# Designing a nanobody against a bacterial nuclear transport factor 2 family protein

The target was a bacterial nuclear transport factor 2 family protein.

Target sequence: MTKVAENAAIEVMENHIDALNNLDEERLIKTLHFPHYRLAGTRLTCWHTSERYLADFRERAGDRWASSRWNKLDVQRSSNEKVHLLVEVIRLDNYDKVITSFESLWVITQQEQKWAALFRSSFAES

Starting nanobody, numbered sequentially rather than by an antibody scheme: EVQLVESGGGVVQPGGSLRLSCVASRIIPKLNMVAWYRQTPGNQRDWLATIARTGGAMYADSVKGRFTVSRDNAKNTVYLQMNSLRPEDTALYYCRDLANDYWGQGTLVTVSS

In silico complex, binder last:
Amino acid sequence: MTKVAENAAIEVMENHIDALNNLDEERLIKTLHFPHYRLAGTRLTCWHTSERYLADFRERAGDRWASSRWNKLDVQRSSNEKVHLLVEVIRLDNYDKVITSFESLWVITQQEQKWAALFRSSFAES
Amino acid sequence: EVQLVESGGGVVQPGGSLRLSCVASRIIPKLNMVAWYRQTPGNQRDWLATIARTGGAMYADSVKGRFTVSRDNAKNTVYLQMNSLRPEDTALYYCRDLANDYWGQGTLVTVSS
Repeated sequence: MTKVAENAAIEVMENHIDALNNLDEERLIKTLHFPHYRLAGTRLTCWHTSERYLADFRERAGDRWASSRWNKLDVQRSSNEKVHLLVEVIRLDNYDKVITSFESLWVITQQEQKWAALFRSSFAES
Repeated sequence: EVQLVESGGGVVQPGGSLRLSCVASRIIPKLNMVAWYRQTPGNQRDWLATIARTGGAMYADSVKGRFTVSRDNAKNTVYLQMNSLRPEDTALYYCRDLANDYWGQGTLVTVSS
């Protein structure tokens, strides 16, 4: 039933952003498949570890970043093993002022009984 | 005005340890995301570590395994524990509230025999 898959994908996204906002690598690992892929512009990046993912995130978000939130999490298409989410992410500083926002397409898959994010195509400038 | 005050710097021998403190002024009643940096003369400030309010942290490759950031939210204070210090760790050390562009005076760490 695709509703189960859609709910699982949304839970992955909520757990992902909470783990990121708390710099909680153990929880972050559970929300990603490795390798994990990000397309931004025409640049494809591949991460093999959560440690590298977090290190690179600081570069992408900049030195003012304190938290992110999903302003939109829309299921675009789903199957029993794959969900496409159109999202809008808002990056915020320590005082909840918006730094930037952008849209991204996230692909959440179930592989070996684990729902996690495999891939995303981002409209972030970096 | 002064938002964060660094302290705990000093002179230490190679292999030694030092703990730096970062205390928020009344301007910042509750610290959130805090980062540590260091700077040598003529160079840009290098990022070292960032700590979330809940205590999760990330580290630059150059200090991972040797430095640990921690916090005491009741004291509105963040710490940098530096172990296995090397002469190349000699620098002026700063903490920063990530939302602003102001830098304090820093605290000097000198690692020398």

All structures and effects on binding described here were computed predictions, not measurements.

## The CDR1 and CDR2 loops

Trial 1 introduced N32T in the binder's CDR1 and was predicted to be strongly deleterious. The asparagine had rested against target N94, and threonine kept that contact and added a hydrogen bond. However, the binder shifted, losing the backbone hydrogen bond from its M33 to target N94 and its salt bridges to target E51 and D63. These losses probably outweighed the local gain.

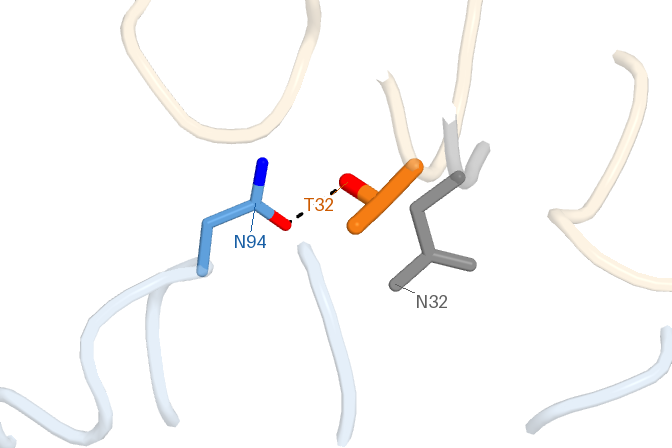
N32T beside target N94, with the old side chain in gray, the new one in orange and the target in blue. Here and below, any dashes link polar atoms that lie close in one sampled model; the description keeps to bonds found in a majority of the models.

In trial 2, the CDR2 mutation I51L was predicted to be highly deleterious. Both side chains only grazed target L23, but the pose moved, separating binder M33 from L23 and breaking the salt bridges to target E51 and D63. A new salt bridge from binder R53 to target D96 did not compensate. The change in branching may have altered how the loop was supported.

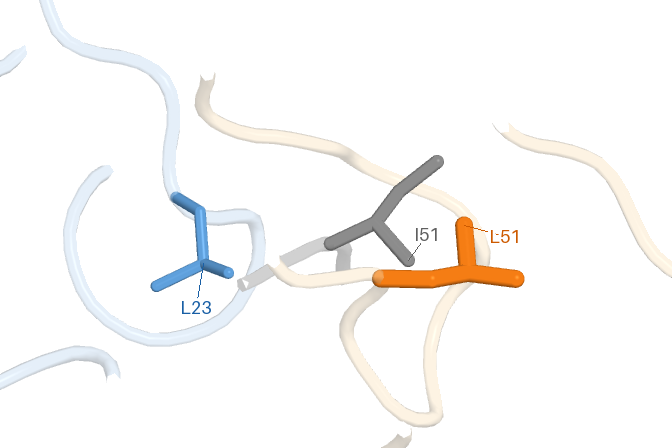
I51L shown with target L23.

A52L, also in CDR2, was predicted to be strongly deleterious in trial 3. The alanine had fitted against target N22 and L23, whereas the leucine variant could not be placed reliably on the target. A plausible reading is that this site had room for a methyl group and little more.

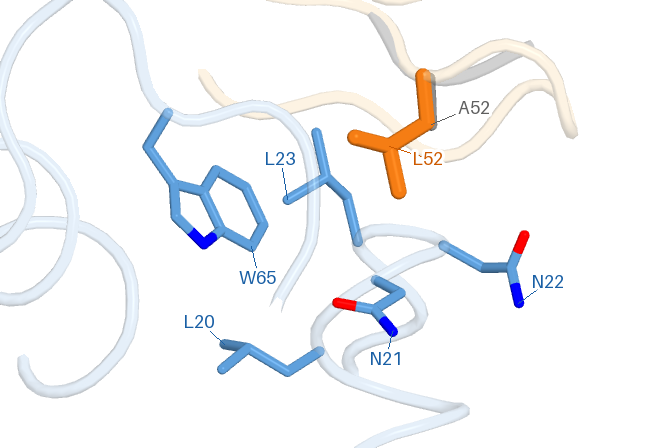
A52L laid onto the earlier design's pose, with target L20, N21, N22, L23 and W65.

Trial 4 tested T54N in CDR2, and the predicted effect was strongly deleterious. Threonine and asparagine each touched target N22 and hydrogen-bonded to it. The only loss lay elsewhere, in the salt bridge between binder K64 and target E51, so the contacts did not readily explain so large a penalty.

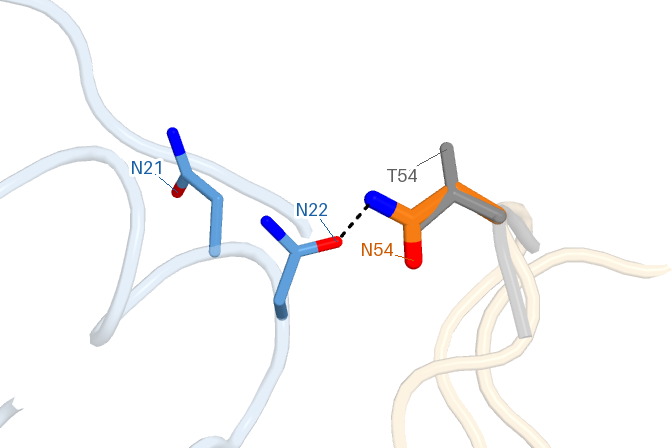
T54N near target N21 and N22, with the old binder laid onto the new pose.

The CDR2 mutation of trial 5, M58Y, was predicted to be severely deleterious. Methionine had lain against target L23 and R58, and with tyrosine no dependable complex emerged. A flexible nonpolar chain can mold itself to a leucine and the aliphatic stem of an arginine, which a rigid ring may have been unable to do.

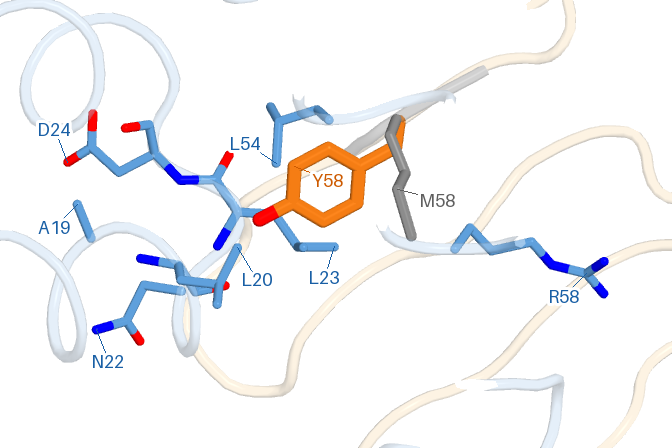
M58Y laid onto the earlier design's pose, among target residues including L23, L54 and R58.

Trial 6 combined K30R in CDR1 with R53Y in CDR2, a pair predicted to be strongly deleterious. Neither original residue had touched the target consistently, yet the variant had no well-defined binding mode. The contacts offered no explanation, and the starting nanobody remained the running best.

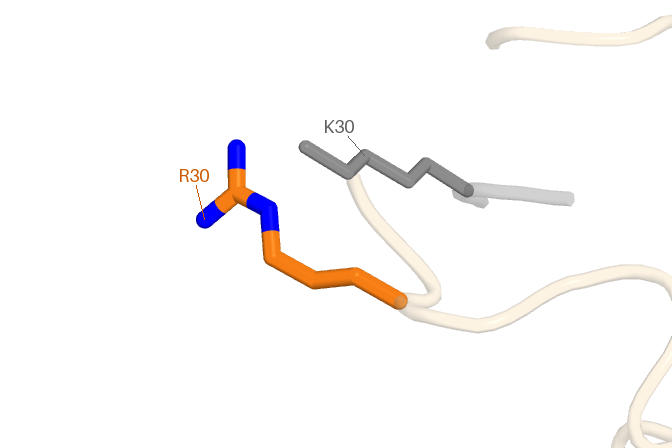
K30R, with no target residue close enough to be drawn.

## CDR3 and the neighboring loops

Trial 7 combined L98N and N100T in CDR3, a pair predicted to be strongly beneficial. Binder L98 had only skimmed target D63, R64, W65 and N94, whereas asparagine settled against D63 and hydrogen-bonded to its backbone. Position 100 brushed target Y95 both before and after. The contacts suggested a better fit at position 98, although neither mutation was tested alone. Both were carried forward in the new running best.

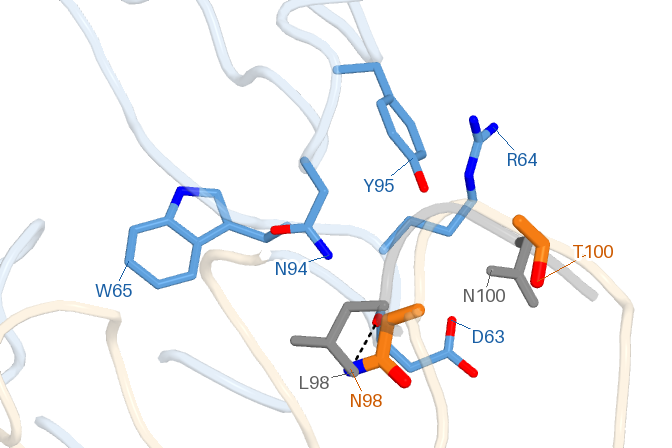
L98N and N100T with target D63, R64, W65, N94 and Y95.

In trial 8, I51A in CDR2 and A99K in CDR3 were together predicted to be highly deleterious. Binder I51 had scarcely reached target L23, while A99 had sat against target D93 and Y95. The variant gave no trustworthy pose. Lysine might have been too long despite the nearby negative charge, or removing the isoleucine might have loosened CDR2.

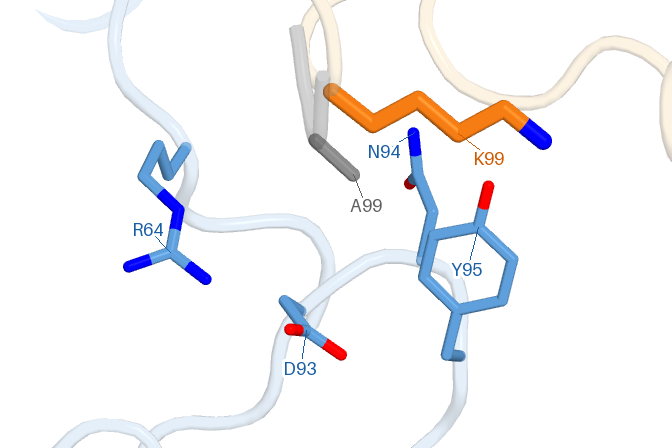
A99K with target R64, D93, N94 and Y95.

The CDR3 mutations R96Y and N98S of trial 9 were predicted to be strongly deleterious. In the running best, binder R96 had no persistent target contact, while N98 bonded to the backbone of target D63. Serine may have been too short to lie against that residue, or tyrosine may have disturbed the loop, but the modelled complex was too uncertain to tell.

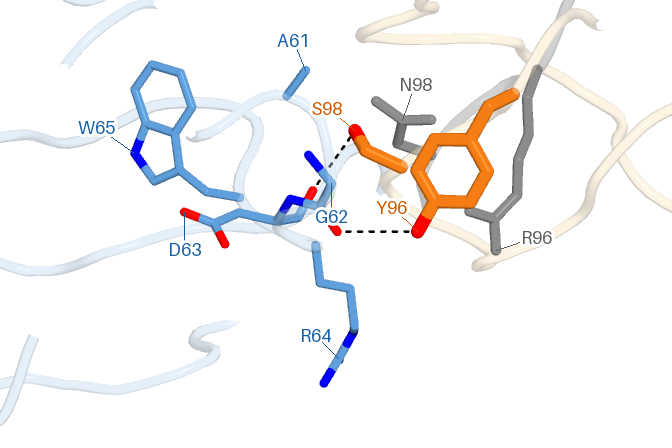
R96Y and N98S with target A61, G62, D63, R64 and W65.

Trial 10 made the CDR1 mutation N32Y, which was predicted to be deleterious. In the running best, the asparagine made only glancing contact with target A66 and N94. Tyrosine leaned more fully on N94 and nothing was lost elsewhere, leaving the decline without an evident cause.

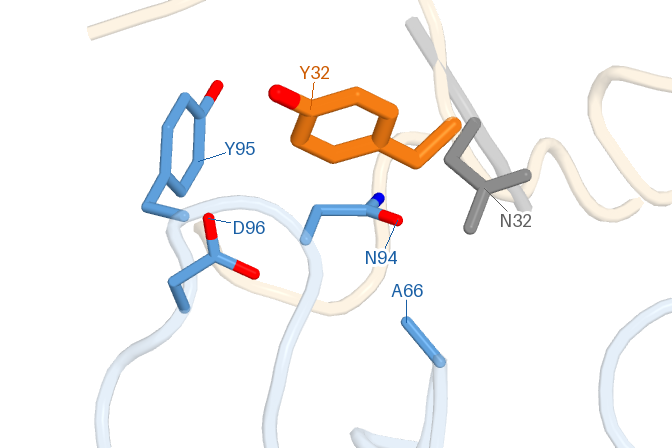
N32Y with target A66, N94, Y95 and D96.

For trial 11, which paired G56E in CDR2 with N98Q in CDR3, the prediction was strongly deleterious. Binder G56 had lain at the edge of target N22 and L23, and N98 had held the backbone of target D63. No convincing pose was found for the variant. Replacing glycine can restrict a turn, and glutamine carries its amide one carbon farther out, so either mutation could have been responsible.

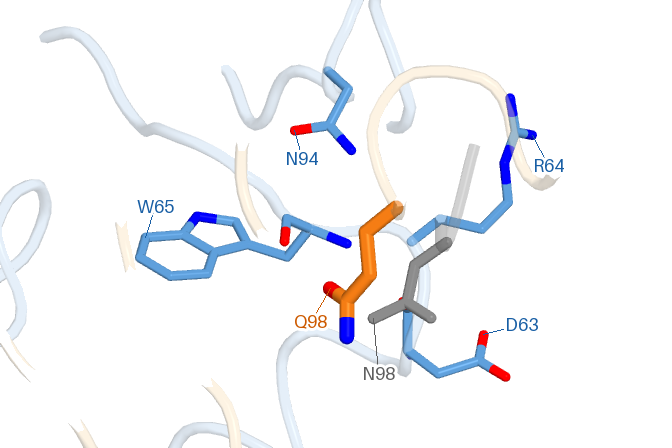
N98Q laid onto the earlier design's pose, with target D63, R64, W65 and N94.

Trial 12 made the CDR3 mutation N98P, which was predicted to be beneficial. Proline gave up the hydrogen bond to the backbone of target D63 but stayed against that residue. Meanwhile, Y37 in the binder's framework switched its hydrogen bond from target R58 to D63. Because proline restricts the backbone, it may have held CDR3 in a shape suited to this target loop. The variant, carrying P98 and T100, became the running best.

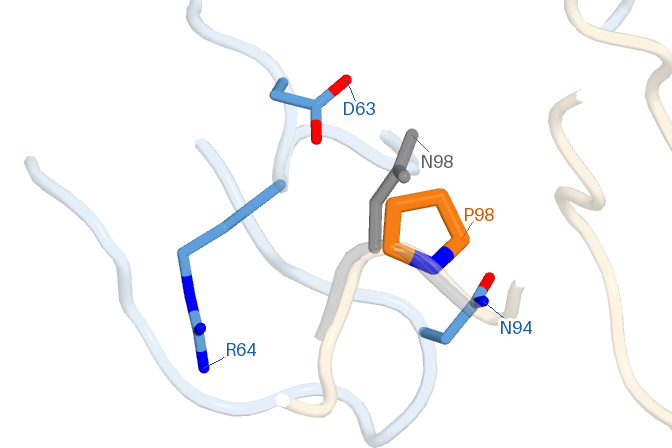
N98P with target D63, R64 and N94.

## Around the target's D63 and N94 loops

D97L in CDR3 was predicted to be severely deleterious in trial 13. The aspartate had hydrogen-bonded to target N94 and Y95, whereas leucine, whose side chain cannot form such bonds, hardly met either. The binder also moved, losing the bond from its Y37 to target D63 and the salt bridge from its D61 to target R52. Binder D97 thus appeared to be a polar anchor.

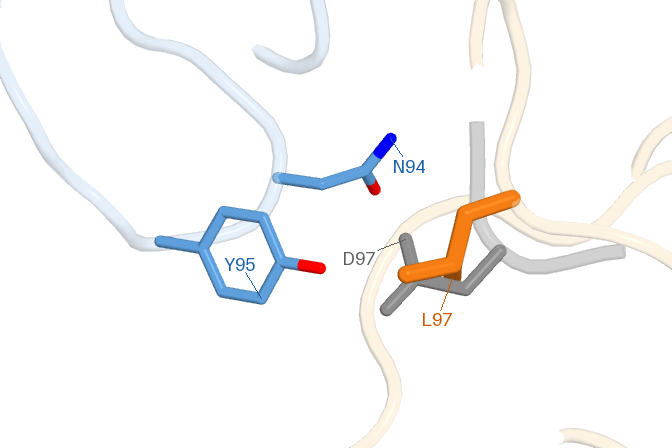
D97L with target N94 and Y95.

Trial 14 placed T50Y in CDR2 and was predicted to be strongly deleterious. Threonine had only brushed target L23, while tyrosine reached far enough to hydrogen-bond to target R58 and the backbone of D63. However, binder M33 lost its packing with target L23, and binder P98 its packing with D63. The large ring probably made its own contacts at the expense of more useful ones.

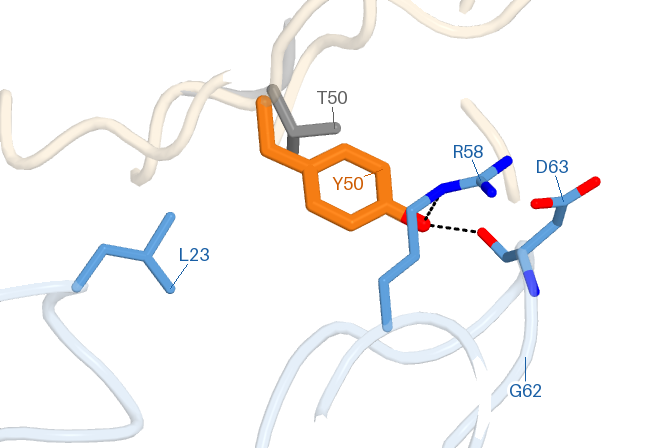
T50Y with target L23, R58, G62 and D63.

In trial 15, the CDR3 mutation A99E was predicted to be highly deleterious. Alanine had nestled against target D93 and Y95, with a backbone hydrogen bond to target R64. Glutamate touched more of the target and formed a salt bridge with R64, but it also brought its negative charge close to D93. Repulsion, added bulk or both may have overridden the new ion pair.

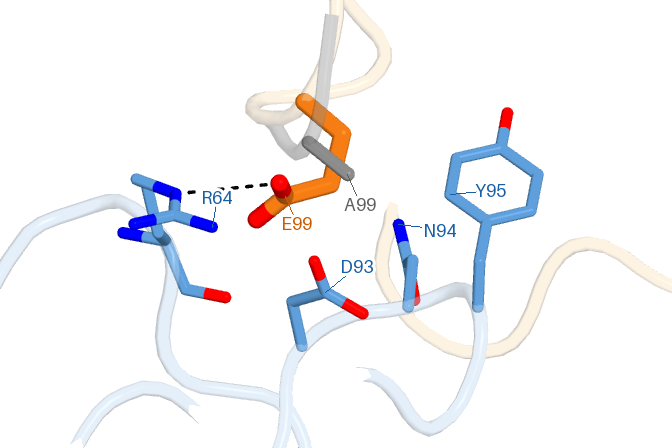
A99E with target R64, D93, N94 and Y95.

Trial 16 joined T54S in CDR2 to D97L in CDR3, and the combination was predicted to be strongly deleterious. Serine preserved the threonine's interactions with target N22 and added a bond to its backbone. Leucine again forfeited the hydrogen bonds to target N94 and Y95, and binder P98 came away from target D63. Given trial 13, D97L could account for the result, leaving the effect of T54S unknown.

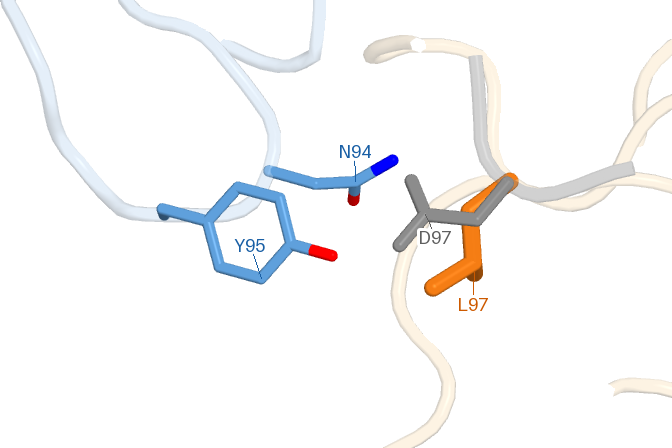
D97L beside target N94 and Y95.

Together, N32K in CDR1 and P98H in CDR3 were predicted to be deleterious in trial 17. Lysine traded the asparagine's hydrogen bond to the backbone of target A66 for one to the backbone of target N94. Histidine kept the proline's contact with target D63, touched R64 and bonded to the backbones of D63 and W65. Elsewhere, binder K64 paired with target E51, but binder D61 also approached that acid. This repulsion or the loss of proline's rigidity might have offset the added bonds.

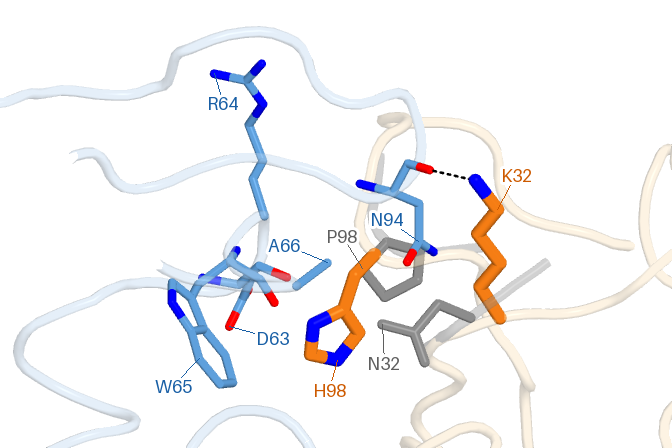
N32K and P98H with target D63, R64, W65, A66 and N94.

Trial 18 paired M33N in CDR1 with P98E in CDR3 and was predicted to be severely deleterious. Binder M33 had lain against target L23, W65 and A66, and P98 against target D63. The variant could not be positioned with any certainty. It put a short polar residue at a largely nonpolar patch and an acid near an acid, and either could have been costly.

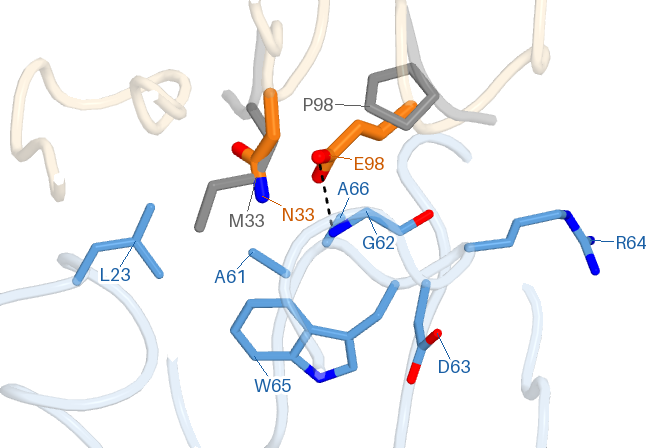
M33N and P98E among target residues including L23, D63, W65 and A66.

## The interface as a whole

The best design overall came from trial 12. It differed from the start by L98P and N100T, which together were predicted to be strongly beneficial.

Final sequence: EVQLVESGGGVVQPGGSLRLSCVASRIIPKLNMVAWYRQTPGNQRDWLATIARTGGAMYADSVKGRFTVSRDNAKNTVYLQMNSLRPEDTALYYCRDPATDYWGQGTLVTVSS

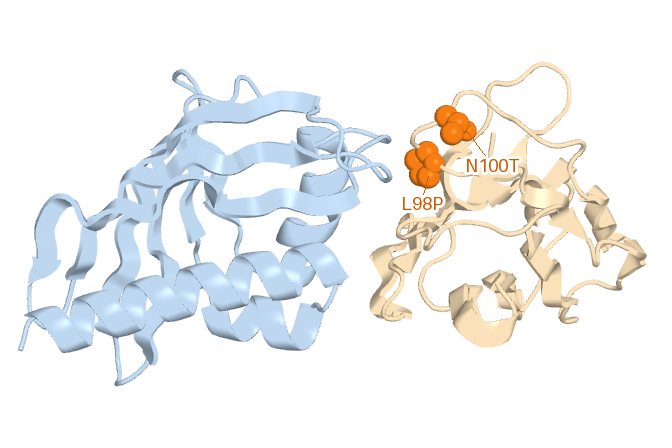
The whole final complex, with the target in pale blue, the binder in pale orange and the side chains changed by L98P and N100T as orange spheres.

Around target L23, the predictions favored flexible nonpolar side chains beside a small one. Binder M33 covered target L23, W65 and A66, binder M58 met target L23, L54 and R58, and the compact binder A52 fitted against target N22 and L23. Binder T54 supplied a hydrogen bond to target N22.

Along the target's D63 and N94 loops, the predictions favored a hydrogen-bonding aspartate at binder position 97, proline at 98 and a small alanine at 99. Asparagine was preferred at binder position 32, where it bonded to the backbone of target A66. Binder T100 was retained without evidence of a benefit of its own. Binder Y37 and R96 engaged target D63 through a hydrogen bond and a salt bridge, while framework W47 lay against target R58 and framework D61 paired with target R52.

The predictions disfavored bulkier side chains at binder positions 50, 52 and 58, leucine in place of the anchor at 97, and a long charged residue at 99. Even conservative mutations at 32, 51 and 54 were predicted to be costly. New hydrogen bonds and salt bridges often accompanied a poorer design, so the predictions favored refining the fit of CDR3 against target D63 while preserving the packing around target L23 and the bonds to target N94 and Y95.